Binder design against the ATP-dependent Clp protease adapter protein ClpS

The target was ClpS from Planctomycetota, possibly a single domain of it: MWHPEIDETPLRAPLWLSYPDPPGEDPSPEIDRESSVALDEELEKLWKVVVWNDPVNLMSYVVYVLQRLFGYSLEEATELMLEVHNDGKSIVKITEQERGERYVTRLHSYGLQATMEKDN

The starting minibinder: MKFYVIELEGDGLIAILMLKEDGYLEDYLYDLNSGELMQVAYYPIQDVADEDASEEEVPEQFEEMVEEDGLEEFTADTLEEAVEQAKEYVANQ

All structures and outcomes here came from computational prediction, and none was measured.

1. L17V ranked lower than the starting sequence, which remained the working design. Leu17, on the binder's second strand, had only grazed target Arg68, yet with valine the binder could not be placed reliably. So faint a contact hardly explains that, though a shorter, beta-branched side chain may have disturbed the binder's own packing.

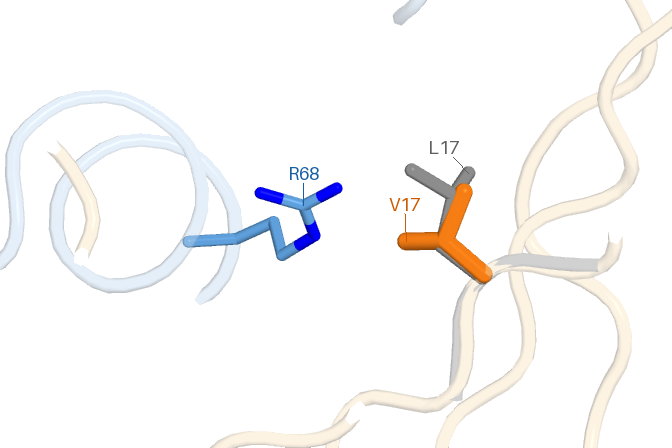
L17V overlaid on the earlier pose beside target Arg68, with the old side chain gray, the new one orange and target residues blue. In every panel, a dashed line is a polar contact in that particular model; a bond that most other predictions lack is treated as absent in the text.

2. With D50E the design ranked lower, and the change was dropped. Binder Asp50, in a loop, had formed a salt bridge with target Arg102 while lying against target Glu98. Glutamate still touched Arg102 but lost the bridge and stayed near Glu98. The extra methylene apparently gave up the attraction without escaping the repulsion.

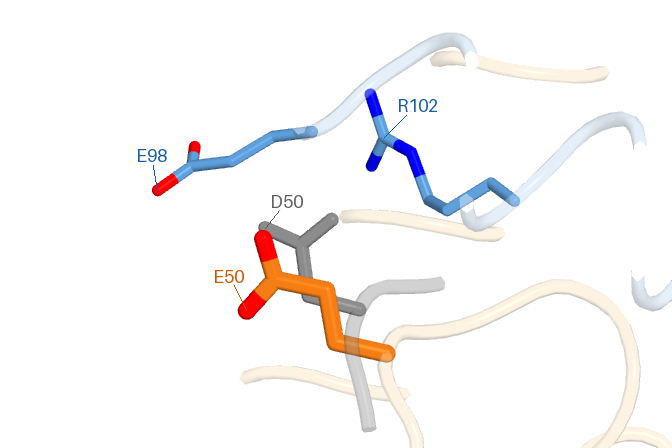
D50E with target Glu98 and Arg102.

3. G10M/A15S ranked higher and became the working design. In the binder, loop residue Gly10 had just brushed target Leu74, whereas Met10 lay against target Val63 and Tyr64. On strand 2, Ser15 turned alanine's marginal contact with target Arg68 into a hydrogen bond. Binder Glu9 traded a hydrogen bond to target Gln67 for one to the Leu74 backbone, and binder Val40 met target Tyr61, while binder Leu8 and Gln61 eased off target Gln67 and Arg102, respectively. Either the added nonpolar surface or the new hydroxyl could have helped, but they were not tested apart.

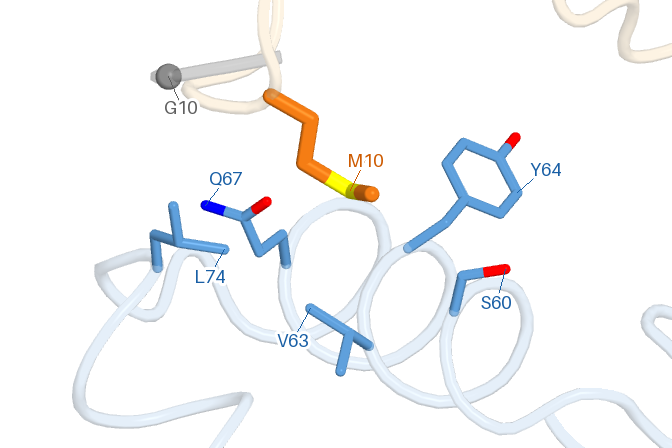
G10M, with the old binder overlaid on the new pose, near target Val63, Tyr64 and Leu74.

4. L71K ranked far lower and was not kept. Leu71, in a binder loop, had rested against target Arg68, and the lysine version had no dependable predicted arrangement. Leucine suits the hydrocarbon stem of an arginine, whereas lysine probably brought two positive charges together.

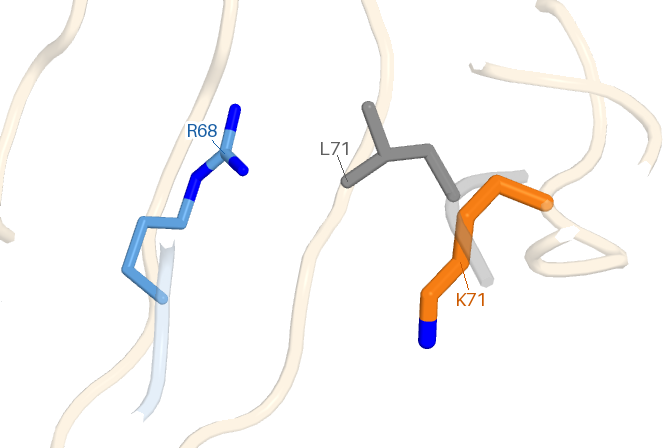
L71K superimposed on the earlier pose, next to target Arg68.

5. The pair L8Y/E9I ranked far below the working design. In that design's loop, Leu8 had contacted target Tyr64 and Glu9 had hydrogen bonded to the backbone of target Leu74. No convincing complex emerged for the variant. Tyrosine may have been too bulky, and an isoleucine side chain cannot hydrogen bond, but either change could have been responsible.

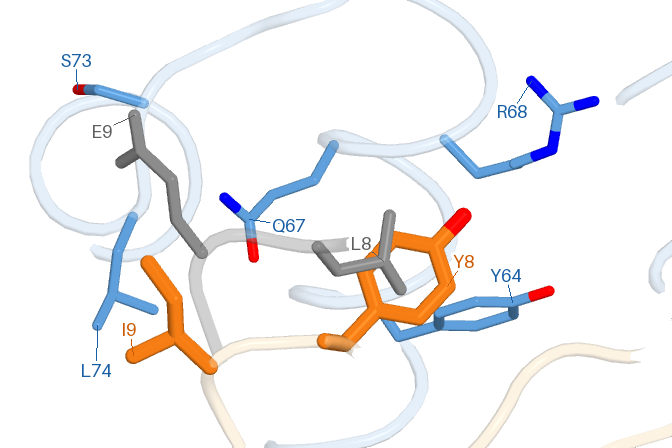
L8Y/E9I with target Tyr64, Gln67, Arg68, Ser73 and Leu74.

6. A41M sent the design far down the ranking and was discarded. Ala41, on binder strand 4, had sat against target Tyr110, and with methionine the binder's placement became uncertain. The likely reading is that the space beside this ring fitted a methyl group and little more.

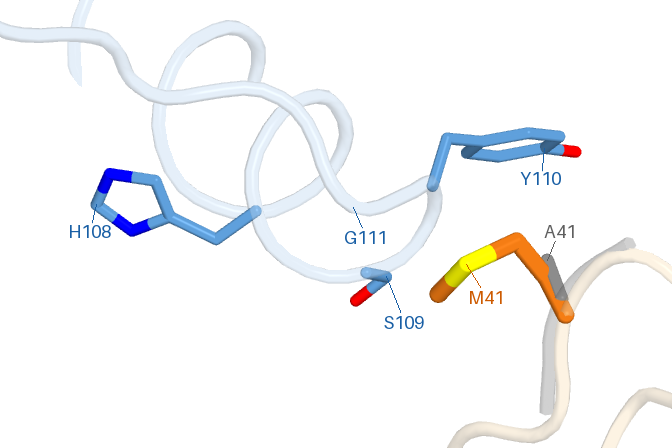
A41M on the earlier pose, with target His108, Ser109, Tyr110 and Gly111.

7. The E9M/D69Y design also ranked far lower. It gave up binder Glu9, which had bonded to the backbone of target Leu74, and Asp69 on binder helix 1, which had formed salt bridges with target Arg68 and Arg106. The prediction settled on no trustworthy pose. Replacing an acid between arginines with an aromatic ring looks costly, although its share cannot be separated from that of E9M.

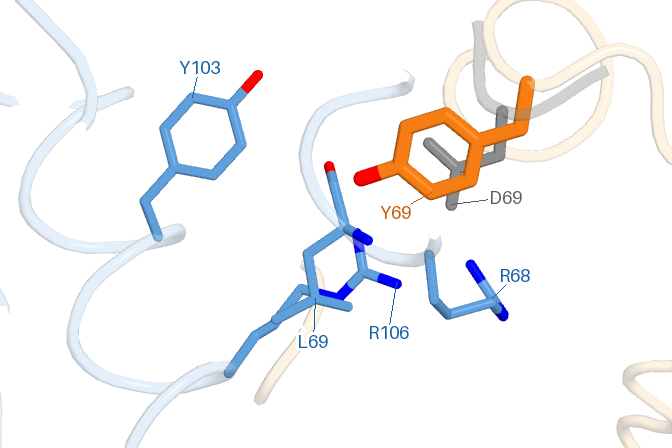
D69Y placed on the earlier pose among target Arg68, Leu69, Tyr103 and Arg106.

8. M65E ranked lower, so methionine stayed. Met65, on the binder helix, had leaned on target Arg106, and glutamate made a salt bridge with it instead. Binder Met10 also gained contact with target Gln67 and the binder's Val48 backbone bonded to target Arg102, while its Val40 backbone lost a hydrogen bond to target Tyr61. Perhaps the new bridge did not repay the lost nonpolar contact and the cost of another charge on an already acidic helix.

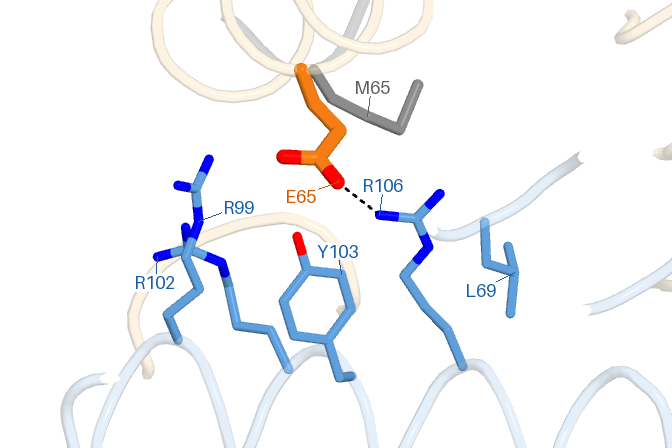
M65E, with the old binder set on the new pose, near target Arg99, Arg102 and Arg106.

9. Combining changes as M10D/A41L gave a far lower rank. Binder Met10 had covered target Val63 and Tyr64, and binder Ala41 had touched target Tyr110. The variant could not be docked with confidence. Aspartate is a poor partner for a nonpolar patch, and leucine may have crowded position 41 as methionine seemed to, so both changes were suspect.

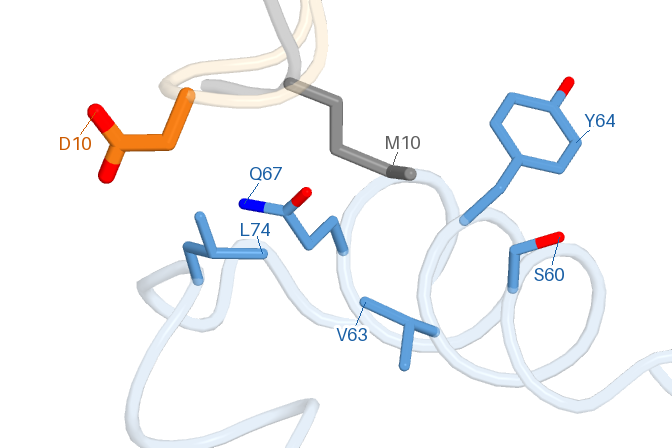
M10D overlaid on the earlier pose, with target Ser60, Val63, Tyr64, Gln67 and Leu74.

10. S15E/M65W ranked far lower, leaving the working design as it was. Binder Ser15 had hydrogen bonded to target Arg68, and binder Met65 had lain along target Arg106. Glutamate and tryptophan can each pair well with arginine, but here no reliable complex was predicted. Both are larger than the residues they replaced, so crowding at either site is plausible.

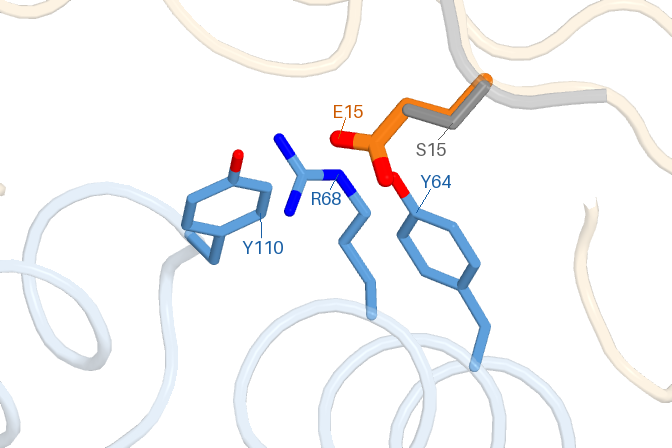
S15E on the earlier pose beside target Tyr64, Arg68 and Tyr110.

11. L29A moved the design higher and was carried forward. On binder strand 3, leucine and alanine both contacted target Tyr64, but the binder sat differently on the target after the change. Trimming the side chain may have let the sheet settle more comfortably against the ring, though the contacts alone do not establish why it helped.

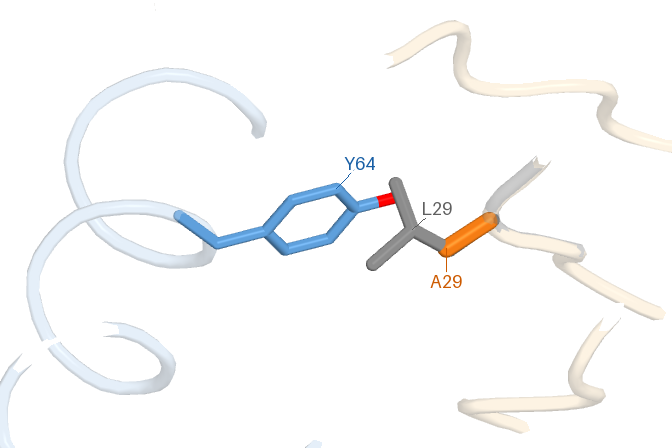
L29A and target Tyr64, with the old binder superimposed on the new pose.

12. Against this new working design, V48F ranked far lower. Val48, in a binder loop, had made only glancing contact with target Arg102, and phenylalanine left the binding mode unresolved. That contact explains little, but the ring may have lacked room or distorted the loop carrying binder Asp47 and Asp50.

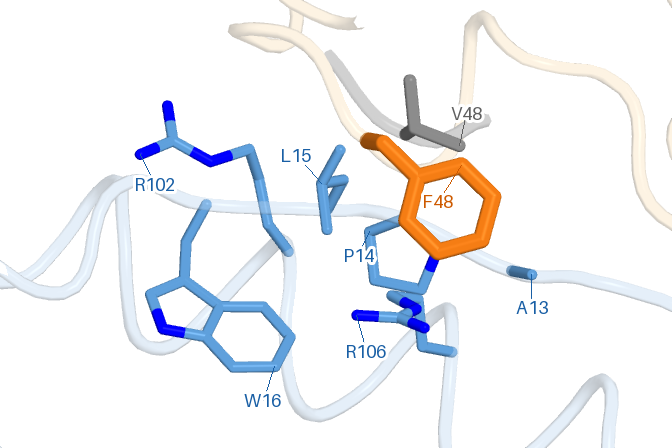
V48F set on the earlier pose, with target Pro14, Leu15, Trp16, Arg102 and Arg106.

13. V48K/Q61L likewise ranked far lower and was set aside. Binder Val48 and Gln61, the latter on the helix, had each lightly touched target Arg102, and the variant found no well-defined position. Lysine may have been repelled by the target's arginines or, like phenylalanine, been too large. Losing the polar glutamine could also have mattered.

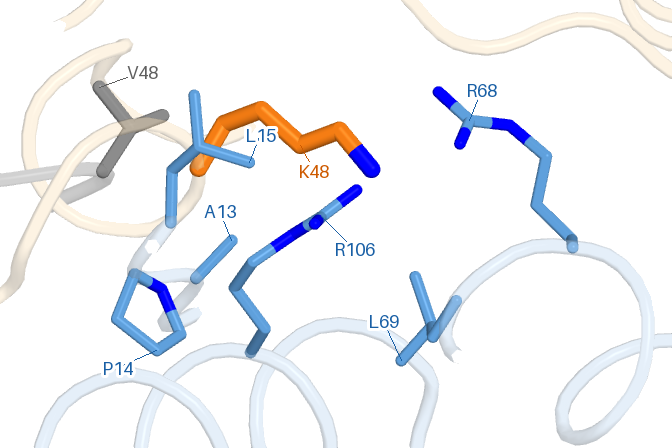
V48K on the earlier pose near target Leu15, Arg68, Leu69 and Arg106.

14. D11S ranked higher and joined the working design. Binder Asp11, in a loop, had had no consistent partner, whereas serine nestled against target Leu74 and the binder repositioned. The backbone of binder Glu9 now hydrogen bonded to target Gln67 and to the Leu74 backbone, replacing its earlier bond there, and binder Ser15 gained a bond to target Tyr64. Binder Met10 let go of target Ser60 and Val63. A small, neutral residue probably let the loop approach closely enough for backbone pairing.

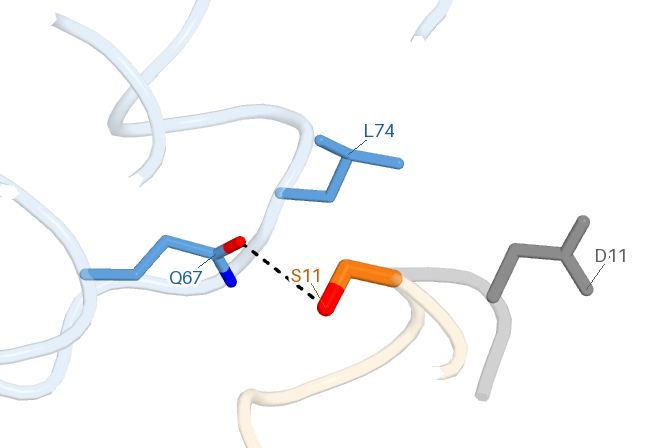
D11S with target Gln67 and Leu74, the old binder overlaid on the new pose.

15. E64D left the rank about level and was not adopted. Glu64, on the binder helix, had formed a salt bridge with target Arg102, while the shorter aspartate made no lasting contact. Binder Gln61 also lost its hold on Arg102, and binder Asp50 its contact with target Glu98. The Glu64 bridge therefore seemed dispensable, unless easing the contact between the acids offset its loss.

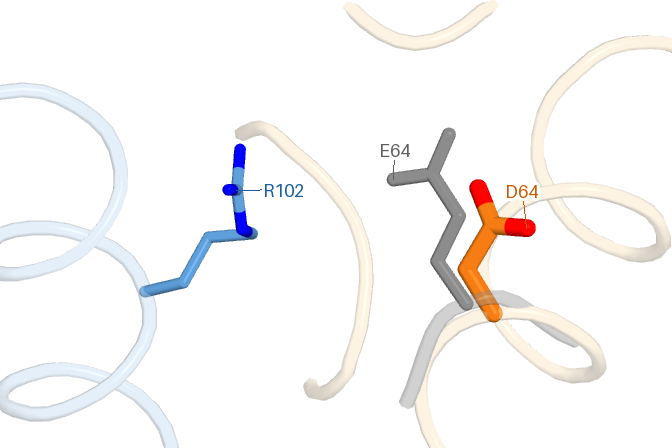
E64D beside target Arg102.

16. With S11W/Y43F the design ranked far lower. Binder Trp11 kept serine's contact with target Leu74, reached target Trp16 and hydrogen bonded to target Gln67. However, the binder moved, losing the bonds from its Glu9 backbone to Gln67 and Leu74 and from its Ser15 to target Tyr64. On binder strand 4, Phe43 still touched target Ser109 and Tyr110 but lacked the hydroxyl that had bonded to Tyr110. The lost hydrogen bonds probably outweighed the new contacts, though neither change can be blamed alone.

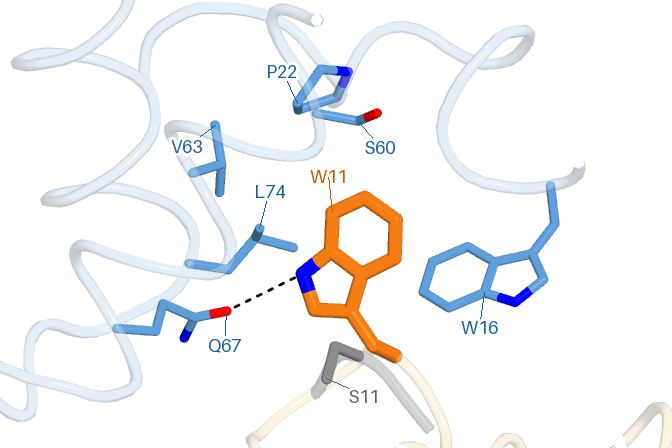
S11W, with the old binder placed on the new pose, near target Trp16, Gln67 and Leu74.

17. E36M made essentially no difference to the rank, and the working design stood. Neither glutamate nor methionine at this position on binder strand 4 engaged the target consistently, which fits the indifference to swapping a charge for a nonpolar chain.

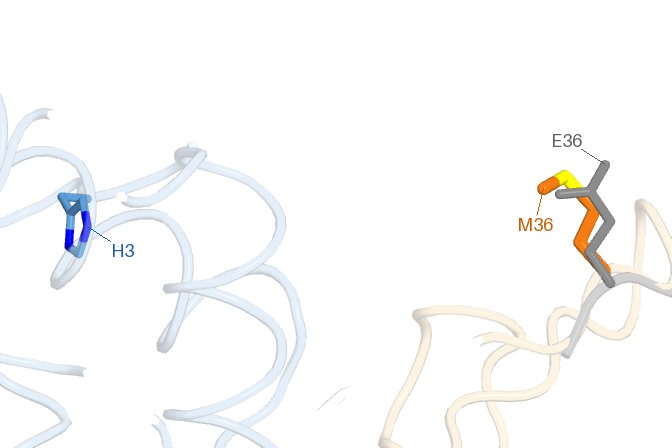
E36M with target His3.

The best overall was design 14, which carried G10M/D11S/A15S/L29A, ranked far higher than the start and had a confidently predicted interface: MKFYVIELEMSGLISILMLKEDGYLEDYAYDLNSGELMQVAYYPIQDVADEDASEEEVPEQFEEMVEEDGLEEFTADTLEEAVEQAKEYVANQ

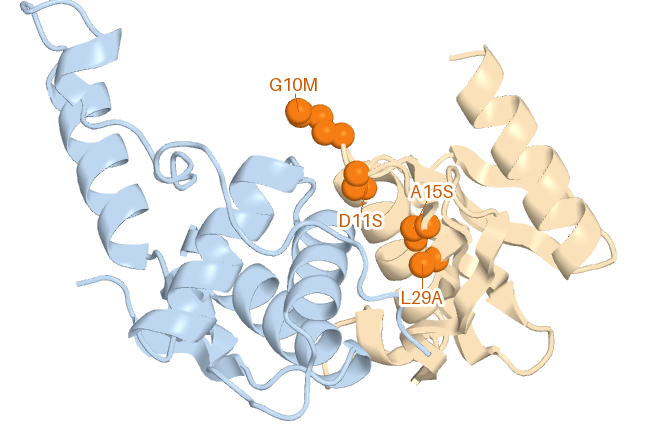
The whole final complex, with the target pale blue, the binder pale orange and side chains that differ from the start as orange spheres.

The predictions favor a binder that meets the target's arginines with well-placed acids. In the final model, binder Asp27 and Asp69 paired with target Arg68, Asp69 also with Arg106, and binder Asp50 and Glu68 with target Arg102 and Arg99, respectively. Aspartate was preferred to glutamate at binder position 50, while either served at 64. Nonpolar contact with arginine also appeared useful: binder Met65 and Leu71 both outranked charged replacements.

Around the target's tyrosines, the predictions favor small residues on the binder's sheet, with Ala29 against target Tyr64 and Ala41 against target Tyr110. Binder Ser15 and Tyr43 supplied hydrogen-bonding hydroxyls, though neither was tested alone, and binder Val40 covered target Trp2, Tyr61 and Tyr64. Near target Leu74, the favored loop had a small, neutral Ser11, with binder Leu8 providing nonpolar contact and Glu9 bonding through its backbone.

For predicted binding, the things to avoid are extra bulk at binder positions 29, 41 and 48, and probably at 11 and 15, positive charge beside the target's arginines, and new contacts that come at the cost of existing backbone hydrogen bonds.